Supplementary Note: Sequential replacements in a minibinder against the sulfurtransferase subunit TusD

Target, sulfurtransferase complex subunit TusD from an Oceanospirillaceae bacterium: MPNLTTVKPSAPNTGSLTYTIVVRCGADQQSQALSAFCFTKELLLQGHQVIRVFFYQQGVYLASGLKVMPQDETNLTTLWQQLSIDHDLELGVCIAAALQAGVVDQQEANRYELRGDNLAARFTLVGLGQLAAASAECDRLVSFGG
Starting minibinder, 76 residues: DTDAEDEFLDLLKKGDGSKKEYEKVLKEFLKENGLDVDIAKDAAAFVKDIVSADFGPDGLDAEFFVNFFKSLLEAQ

In silico complex, binder last:
């Protein structure tokens, strides 16, 4: 379910606000995960700034590049990758939650001597401090899932 | 630019609408904008979930939600 945790007072009617998007769901709540993507895409198309999309809890699985989707099912990982390319959108993944879920980049795979890495392109592992900083600086924080 | 649009925006601004209230308003809003009303029930649940936090409608208007719903239908 969407959950707003920090919101500045509304800006004057200027038509441009800054957002932080938190995604706490994936295949476990496919409808909400898809809504997070479509909401973010429309924000960007209408000229709002999305400072960061932050993947947390079950949402970290959206950053795995090792998924096989049935032929006619939406692949949200690919959709987020393309949105990131099109808008230079930062896709941050909570490092603690990702590592616990088995979603790792090359650096962490080497550090922990794992057999490989699976973080999809355009996603980066980040700490909760980056979410806190983005939340303090944005006009709106919108959370999906949980 | 219509009564349904104004009612939808008013409900969004208040932030306390029920799923049934959102469904009723969304059905008319979608109809007035030439969109398929069959999504109204599921869409009302999404809108209520998005608005349930302290999130004002400044910067998010009827056009935003129309385009959001079109995008969601195309992506499914």
């Amino acid at each position: 379910m969407p959950n707003l945790t920090t919101v500045k007072p509304s800006a004057p009617n200027t038509g441009s606000l800054t957002y932080t998007i938190v995604v706490r769901c994936g295949a476990d709540q496919q409808s909400q995960a898809l809504s997070a993507f479509c909401f973010t895409k429309e924000l960007l198309l209408q000229g709002h700034q999305v400072i960061r999309v932050f993947f947390y809890q079950q949402g970290v699985y959206l950053a795995s590049g090792l998924k096989v989707m049935p032929q006619d099912e939406t692949n949200l990982t690919t959709l987020w990758q393309q949105l990131s390319i099109d808008h230079d959108l930062e896709l941050g993944v909570c490092i603690a939650a990702a590592l616990q879920a088995g979603v790792v980049d090359q650096q962490e795979a080497n550090r922990y001597e794992l057999r490989g890495d699976n973080l999809a392109a355009r996603f980066t592992l980040v700490g909760l401090g980056q979410l806190a900083a983005a939340s303090a600086e944005c006009d709106r924080l919108v959370s999906f899932g949980g | 630019d219509t009564d349904a649009e104004d009612e939808f925006l008013d409900l969004l601004k208040k932030g306390d609408g029920s799923k049934k209230e959102y469904e009723k308003v969304l059905k008319e809003f979608l109809k007035e904008n030439g969109l398929d009303v069959d999504i109204a029930k599921d869409a009302a649940a999404f809108v209520k979930d998005i608005v349930s936090a302290d999130f004002g409608p400044d910067g998010l208007d009827a056009e935003f939600f129309v385009n959001f719903f079109k995008s969601l239908l195309e992506a499914q």

The binding site was centred on a target helix running from Ser31 to Gln46, with Phe39 exposed near its middle and Glu42 one turn further on. Beside it lay strand residues Tyr19, Arg140, Val142 and Phe144. In the starting model, the binder's helix 4 supplied most contacts: Phe64 and Phe68 packed against Phe39, Asn67 hydrogen-bonded to Glu42, and Leu72 and Ala75 covered Leu34. Leu60, in the loop before that helix, also packed on Phe39. All structures and effects described here were computed with a prediction model, and none has been confirmed by experiment. Each mutant was compared with the template, meaning the best design up to that point.

1. The first mutant combined D58S, F64D and N67I. In the template, loop residue Asp58 grazed Arg140 and nearby target loops, Phe64 packed on Phe39, Glu42, Leu43 and Gln46, and Asn67 hydrogen-bonded to Glu42. The combination was predicted to be strongly deleterious, and the template was retained. The model gave no reliable placement for the mutant. A likely contributor was the acidic Asp64, placed where an aromatic ring had met nonpolar side chains and Glu42.

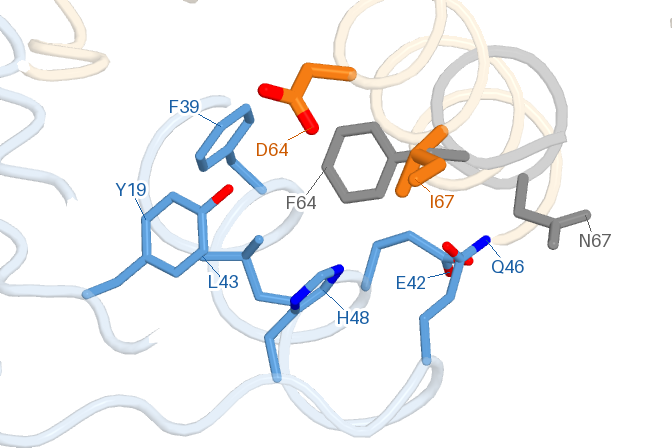
F64D and N67I laid onto the earlier pose, with the old side chains gray, the new ones orange and target residues including Phe39, Glu42 and Leu43 blue. Each close-up shows one of several predicted models, with close polar atoms joined by dashes; some don't hold up in repeat predictions, and the text doesn't count them.

2. L60Q was tested alone. Leu60 sat in the loop preceding helix 4 and packed on the target's Phe39. The replacement was predicted to weaken binding greatly, so the template stood. No dependable pose was obtained. The result probably reflects a polar amide taking the place of a nonpolar side chain against an aromatic ring.

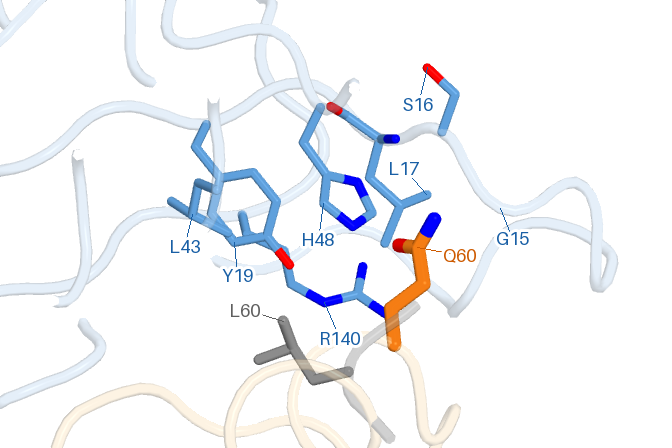
L60Q laid onto the earlier pose, near target residues Tyr19, Leu43, His48 and Arg140.

3. A43N was also a single replacement. Ala43, on helix 3, had no lasting contact with the target. The mutant was predicted to be beneficial and became the new template. Asn43 made no lasting contact either, although the binder's pose shifted. The listed contacts therefore do not explain the gain.

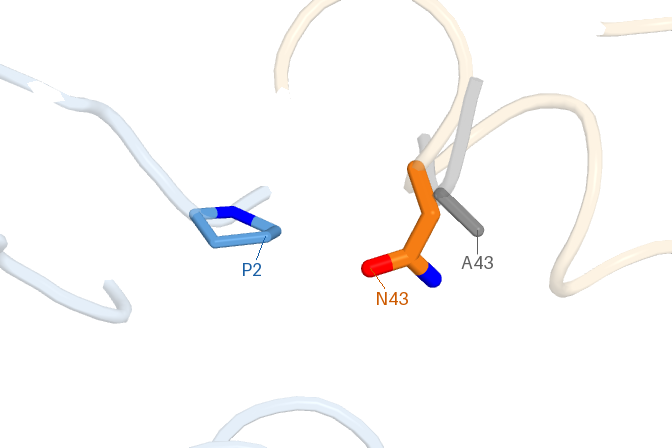
A43N, with the old binder laid onto the new pose, near target residue Pro2.

4. N67Y, S71M and Q76R were introduced together. Asn67 hydrogen-bonded to Glu42, Ser71 packed on Cys38, and Gln76, at the chain's end, only brushed Leu34. Binding was predicted to be severely weakened, and the template did not change. The interface could not be modelled with confidence. Two bulkier side chains on a closely packed helix face may have been hard to fit, but the three effects cannot be separated.

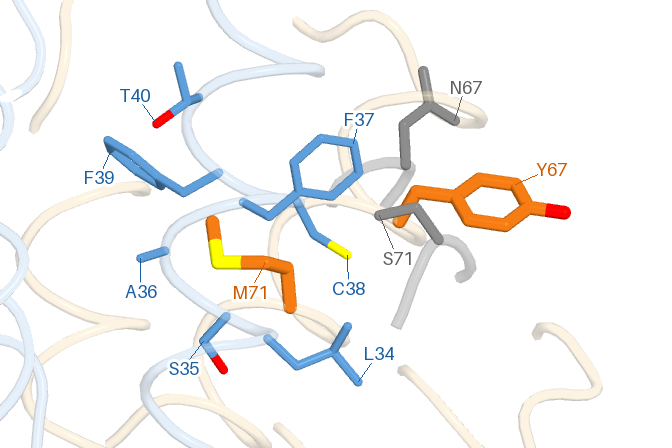
N67Y and S71M laid onto the earlier pose, near target residues Leu34, Ser35, Cys38 and Phe39.

5. A75L was made alone near the end of helix 4. Ala75 packed on Leu34, and its backbone hydrogen-bonded to Thr74 of the target. The replacement was predicted to be neutral and was not carried forward. Leu75 kept the backbone bond and widened the packing to Phe37, Cys38 and Leu79. The larger nonpolar side chain evidently fitted, without a predicted benefit in this template.

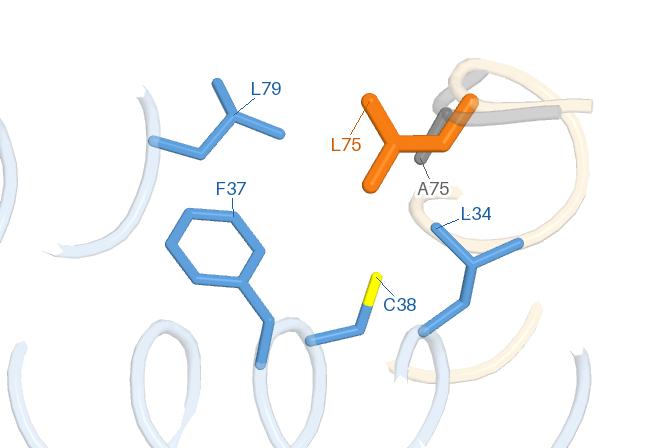
A75L, near target residues Leu34, Phe37, Cys38 and Leu79.

6. F46W, D49N and F68W formed the next mutant. Phe46, on helix 3, packed on Phe39 and Phe144; Asp49 had no lasting contact; Phe68 packed on Ser35, Cys38 and Phe39. The set was predicted to be deleterious, and the template was kept. The pose shifted. Trp46 exchanged Phe144 for Leu4 and Val142, while Trp68 held its old contacts and added a hydrogen bond to the backbone of Ser35. The larger rings may have disturbed the fit despite these contacts.

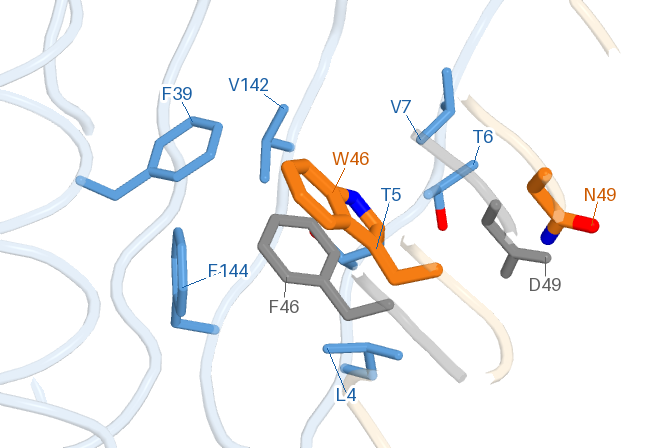
F46W and D49N, near target residues Leu4, Phe39, Val142 and Phe144.

7. A53E, D54S and L72F were combined. On helix 3, Ala53 made a backbone hydrogen bond to Arg140, while Asp54 formed a salt bridge with Arg140 and hydrogen-bonded to Tyr19. Leu72, on helix 4, packed on Leu34 and Cys38. The mutant was predicted to bind far more weakly, and the template remained in place. Phe72 gained contacts with Ser31 and Ser35, but Glu53 had none that lasted and Ser54 merely grazed Arg140. Loss of the charge pairing with Arg140 is a plausible cause.

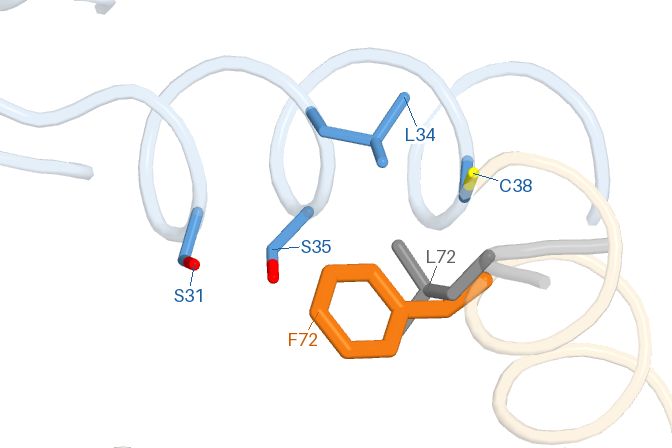
L72F, near target residues Ser31, Leu34, Ser35 and Cys38.

8. F46H, A53I and D58Y followed. Phe46 packed on Phe39 and Phe144, Ala53 made its backbone bond to Arg140, and Asp58 hydrogen-bonded to Asn13 and packed on Gly15. A large loss was predicted, leaving the template as before. No trustworthy pose emerged. Replacing Phe46 with the more polar histidine may have cost nonpolar packing, though the other two changes could equally be responsible.

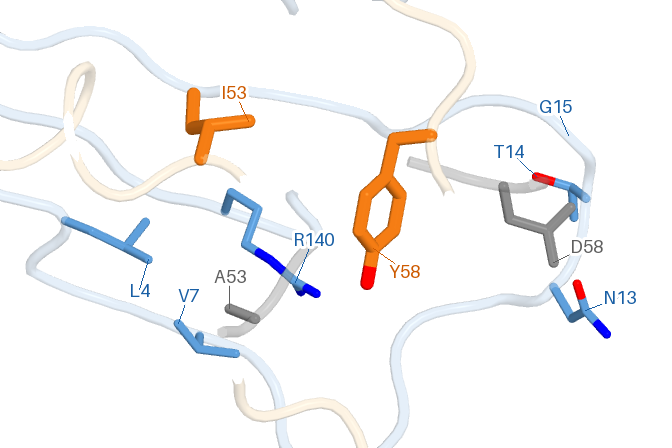
A53I and D58Y laid onto the earlier pose, near target residues Asn13, Gly15 and Arg140.

9. D54F, F64L and N67D were tested together. Asp54 paired with Arg140 and Tyr19, Phe64 packed around Phe39 and Glu42, and Asn67 hydrogen-bonded to Glu42. The mutant was predicted to be markedly deleterious, and the template was unchanged. Its placement was unreliable. Charge offers a likely reason: the salt-bridging acid opposite Arg140 was removed, and a new acid was set against Glu42.

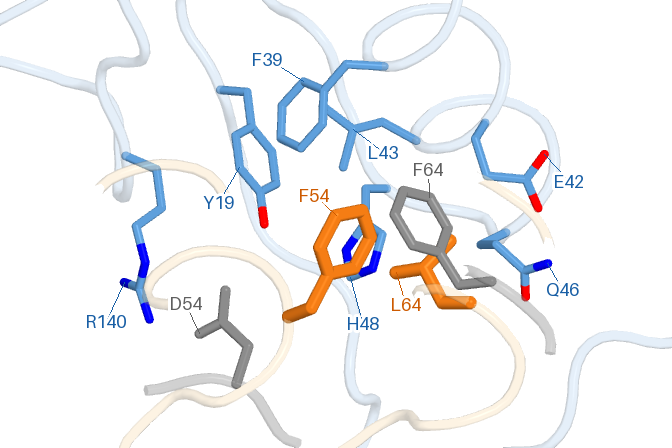
D54F and F64L, near target residues Tyr19, Phe39, Glu42 and Arg140.

10. D54L, D58E and D61N were combined. Asp54 carried the salt bridge to Arg140, Asp58 hydrogen-bonded to Asn13, and loop residue Asp61 grazed Gln46. Binding was predicted to weaken sharply, so the template was kept. Again the model found no secure pose. Leucine cannot replace the charge of Asp54, which may have contributed.

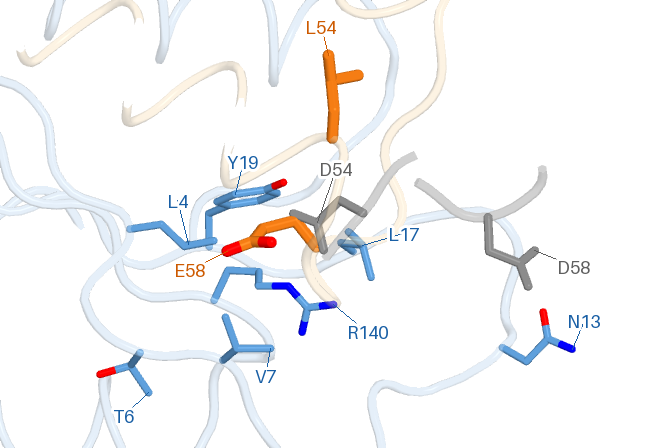
D54L and D58E laid onto the earlier pose, near target residues Asn13, Leu17, Tyr19 and Arg140.

11. F46V, I50R and F64W were introduced together. Phe46 packed on Phe39 and Phe144, Ile50 had no lasting contact, and Phe64 packed on Phe39, Glu42, Leu43 and Gln46. The mutant was predicted to be deleterious and was set aside. Trp64 retained all four contacts of Phe64, whereas Val46 kept only Phe39. Arg50 lay against Arg140, and Asn67 lost its bond to Glu42 as the pose shifted. Repulsion between the two arginines is a probable factor.

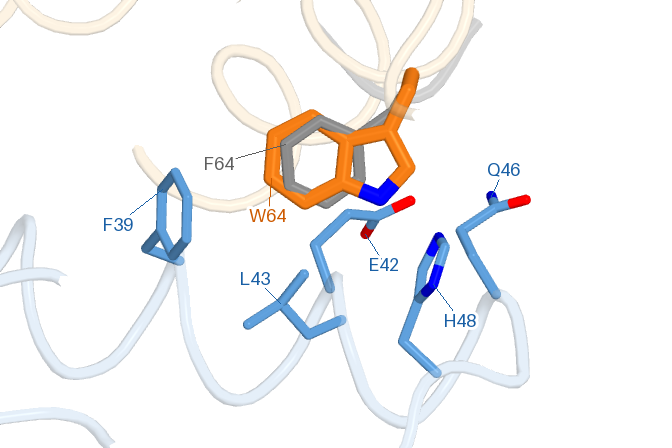
F64W, near target residues Phe39, Glu42, Leu43, Gln46 and His48.

12. F46A, P57E and L72I were made together. Phe46 packed on Phe39 and Phe144, Pro57 in the loop after helix 3 had no lasting contact, and Leu72 packed on Leu34 and Cys38. This mutant was predicted to strengthen binding and became the template. After a shift in pose, Ala46 only grazed Ser35 and Phe144, Glu57 stayed without a lasting contact, and Ile72 packed on Ser35 and Cys38. A smaller residue 46 may have let helix 3 settle differently, but no single replacement can be credited.

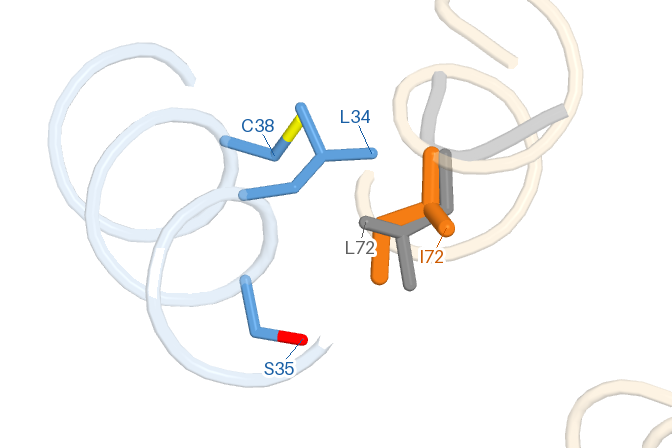
L72I, near target residues Leu34, Ser35 and Cys38.

13. D42M, A46S and A75P were built on the new template. Asp42 grazed Ser31, Ala46 grazed Ser35 and Phe144, and Ala75 packed on Leu34 with its backbone bonded to Thr74. The combination was predicted to be strongly deleterious, and the template was retained. The pose moved, and neither Met42 nor Pro75 kept a lasting contact. Proline lacks the backbone hydrogen of other residues and tends to disrupt helices, which probably contributed.

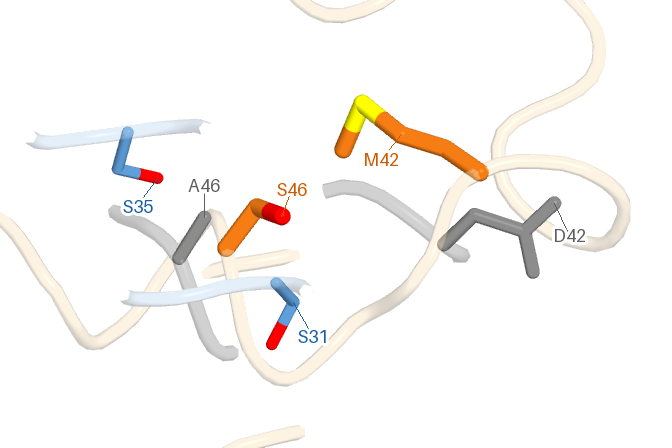
D42M and A46S, with the old binder laid onto the new pose, near target residues Ser31 and Ser35.

14. V47A, D58P and Q76N were combined. Val47, on helix 3, had no lasting contact; Asp58 grazed Leu17, and Gln76 grazed Leu34. A severe weakening was predicted, and the mutant was rejected. Pro58 packed on Leu17, Asn76 still grazed Leu34, and Ala47 remained without a lasting contact. These contacts do not account for the loss.

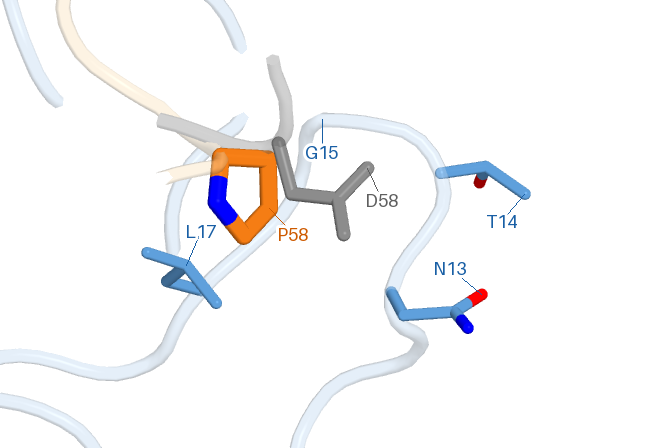
D58P, near target residues Asn13, Thr14, Gly15 and Leu17.

15. S52E, L60M and F64V came next. Ser52, on helix 3, had no lasting contact. Leu60 packed on Phe39, Leu43 and His48, and Phe64 on Phe39, Glu42, Leu43 and Gln46. The mutant was predicted to be highly deleterious, so the template was unaltered. No firm pose was found. Valine is smaller than phenylalanine and not aromatic, so weaker packing around Phe39 is a reasonable inference.

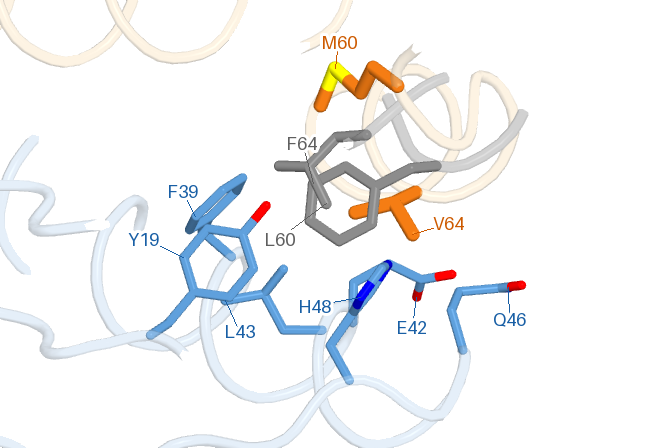
L60M and F64V, near target residues Phe39, Glu42, Leu43 and His48.

16. K19E, D58P and A75L were introduced together. Lys19, on helix 2, had no lasting contact, Asp58 grazed Leu17, and Ala75 packed on Leu34 with its backbone bonded to Thr74. The set was predicted to be beneficial and was adopted as the template. Pro58 made a backbone hydrogen bond to Arg140. Leu75 kept the bond to Thr74 and reached Phe37 and Leu79 as well as Leu34. The added nonpolar packing is a likely contributor, while Glu19 stayed clear of the target.

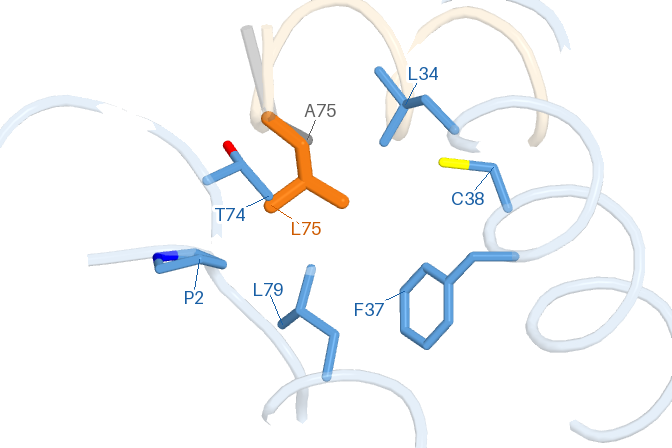
A75L, near target residues Leu34, Phe37, Thr74 and Leu79.

17. L9Y, V47A and D54H were combined. None of the three original residues had a lasting target contact in this template; Asp54 had already lost its earlier pairing with Arg140. The mutant was predicted to strengthen binding and replaced the template. His54 packed on Val142, Ala47 grazed Ser35, and Tyr9 remained without contact. With a shift in pose, Asn43 exchanged its hydrogen bond to Ser35 for one to Ser31, and Ala46 packed on Ser31 and Gln32. Closer contact along helix 3 may explain the gain.

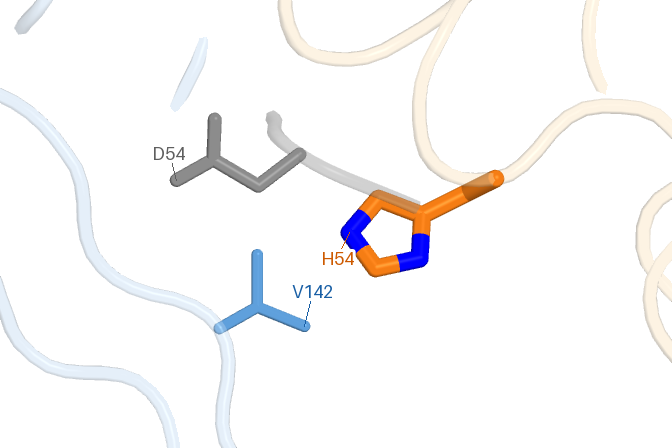
D54H, with the old binder laid onto the new pose, near target residue Val142.

18. G17A, D38K and Q76N were tested together. Gly17 and Asp38, both in loops, and Gln76 had no lasting contact. The mutant was predicted to be strongly deleterious, and the template was kept. Asn76 brushed Leu34, but Asn43 lost its bond to Ser31 and Ala46 its packing on Ser31 and Gln32. Those losses fit the outcome, although the responsible replacement is unknown.

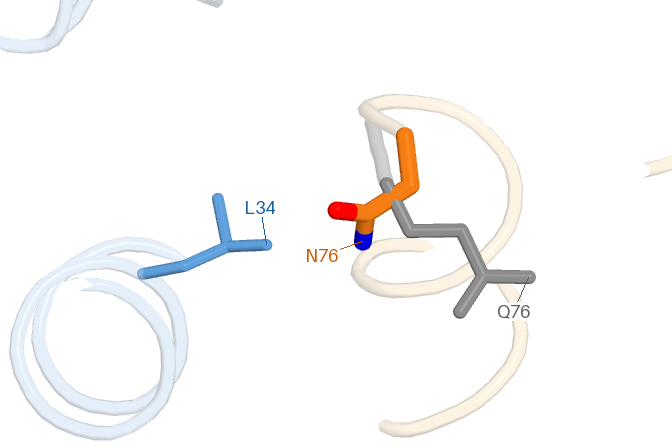
Q76N, near target residue Leu34.

The mutant from paragraph 17 was therefore the best design overall, and was predicted to be a large improvement on the starting minibinder.
Final minibinder: DTDAEDEFYDLLKKGDGSEKEYEKVLKEFLKENGLDVDIAKDNAAAAKDIVSAHFGEPGLDAEFFVNFFKSILELQ

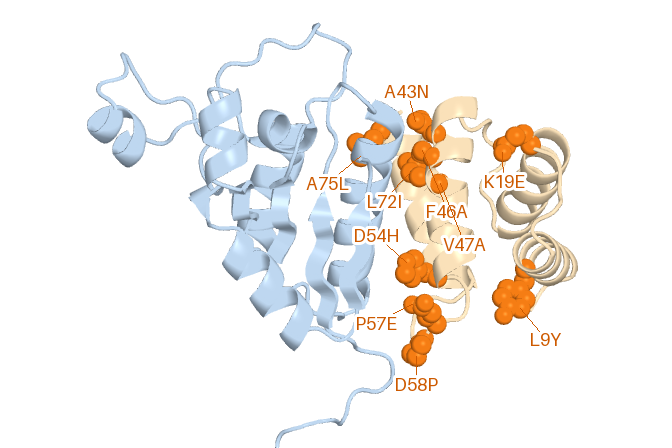
The whole final complex, with the target pale blue, the binder pale orange and the side chains that differ from the start shown as orange spheres.

The predictions favored a binder whose helix 4 lies along the target's Ser31 to Gln46 helix. Position 64 appeared to need a phenylalanine facing Phe39, Glu42, Leu43 and Gln46: Asp, Leu, Val and Trp all occurred in losing mutants, though always with other changes. Position 60 called for leucine, since glutamine alone was strongly deleterious. Asn67 suited Glu42, and no mutant replacing it succeeded. Position 72 favored a compact aliphatic residue. Leucine at 75 was neutral alone but present in a beneficial set, whereas the set containing proline there failed.

Helix 3 appeared to favor small or modest side chains. Asn43 helped by itself, and Ala46 arrived in a beneficial set, while sets with Trp, His, Val or Ser at 46 did not improve on their templates. Near Arg140, added positive charge is best avoided; in the final model, Glu57 formed a salt bridge with it. The preference at 54 depended on the pose: losing Asp54 accompanied large losses while it paired with Arg140, yet His54 was accepted once that pairing had gone. Pro58 likewise appeared in both a failing and a successful set, so its value remains unresolved.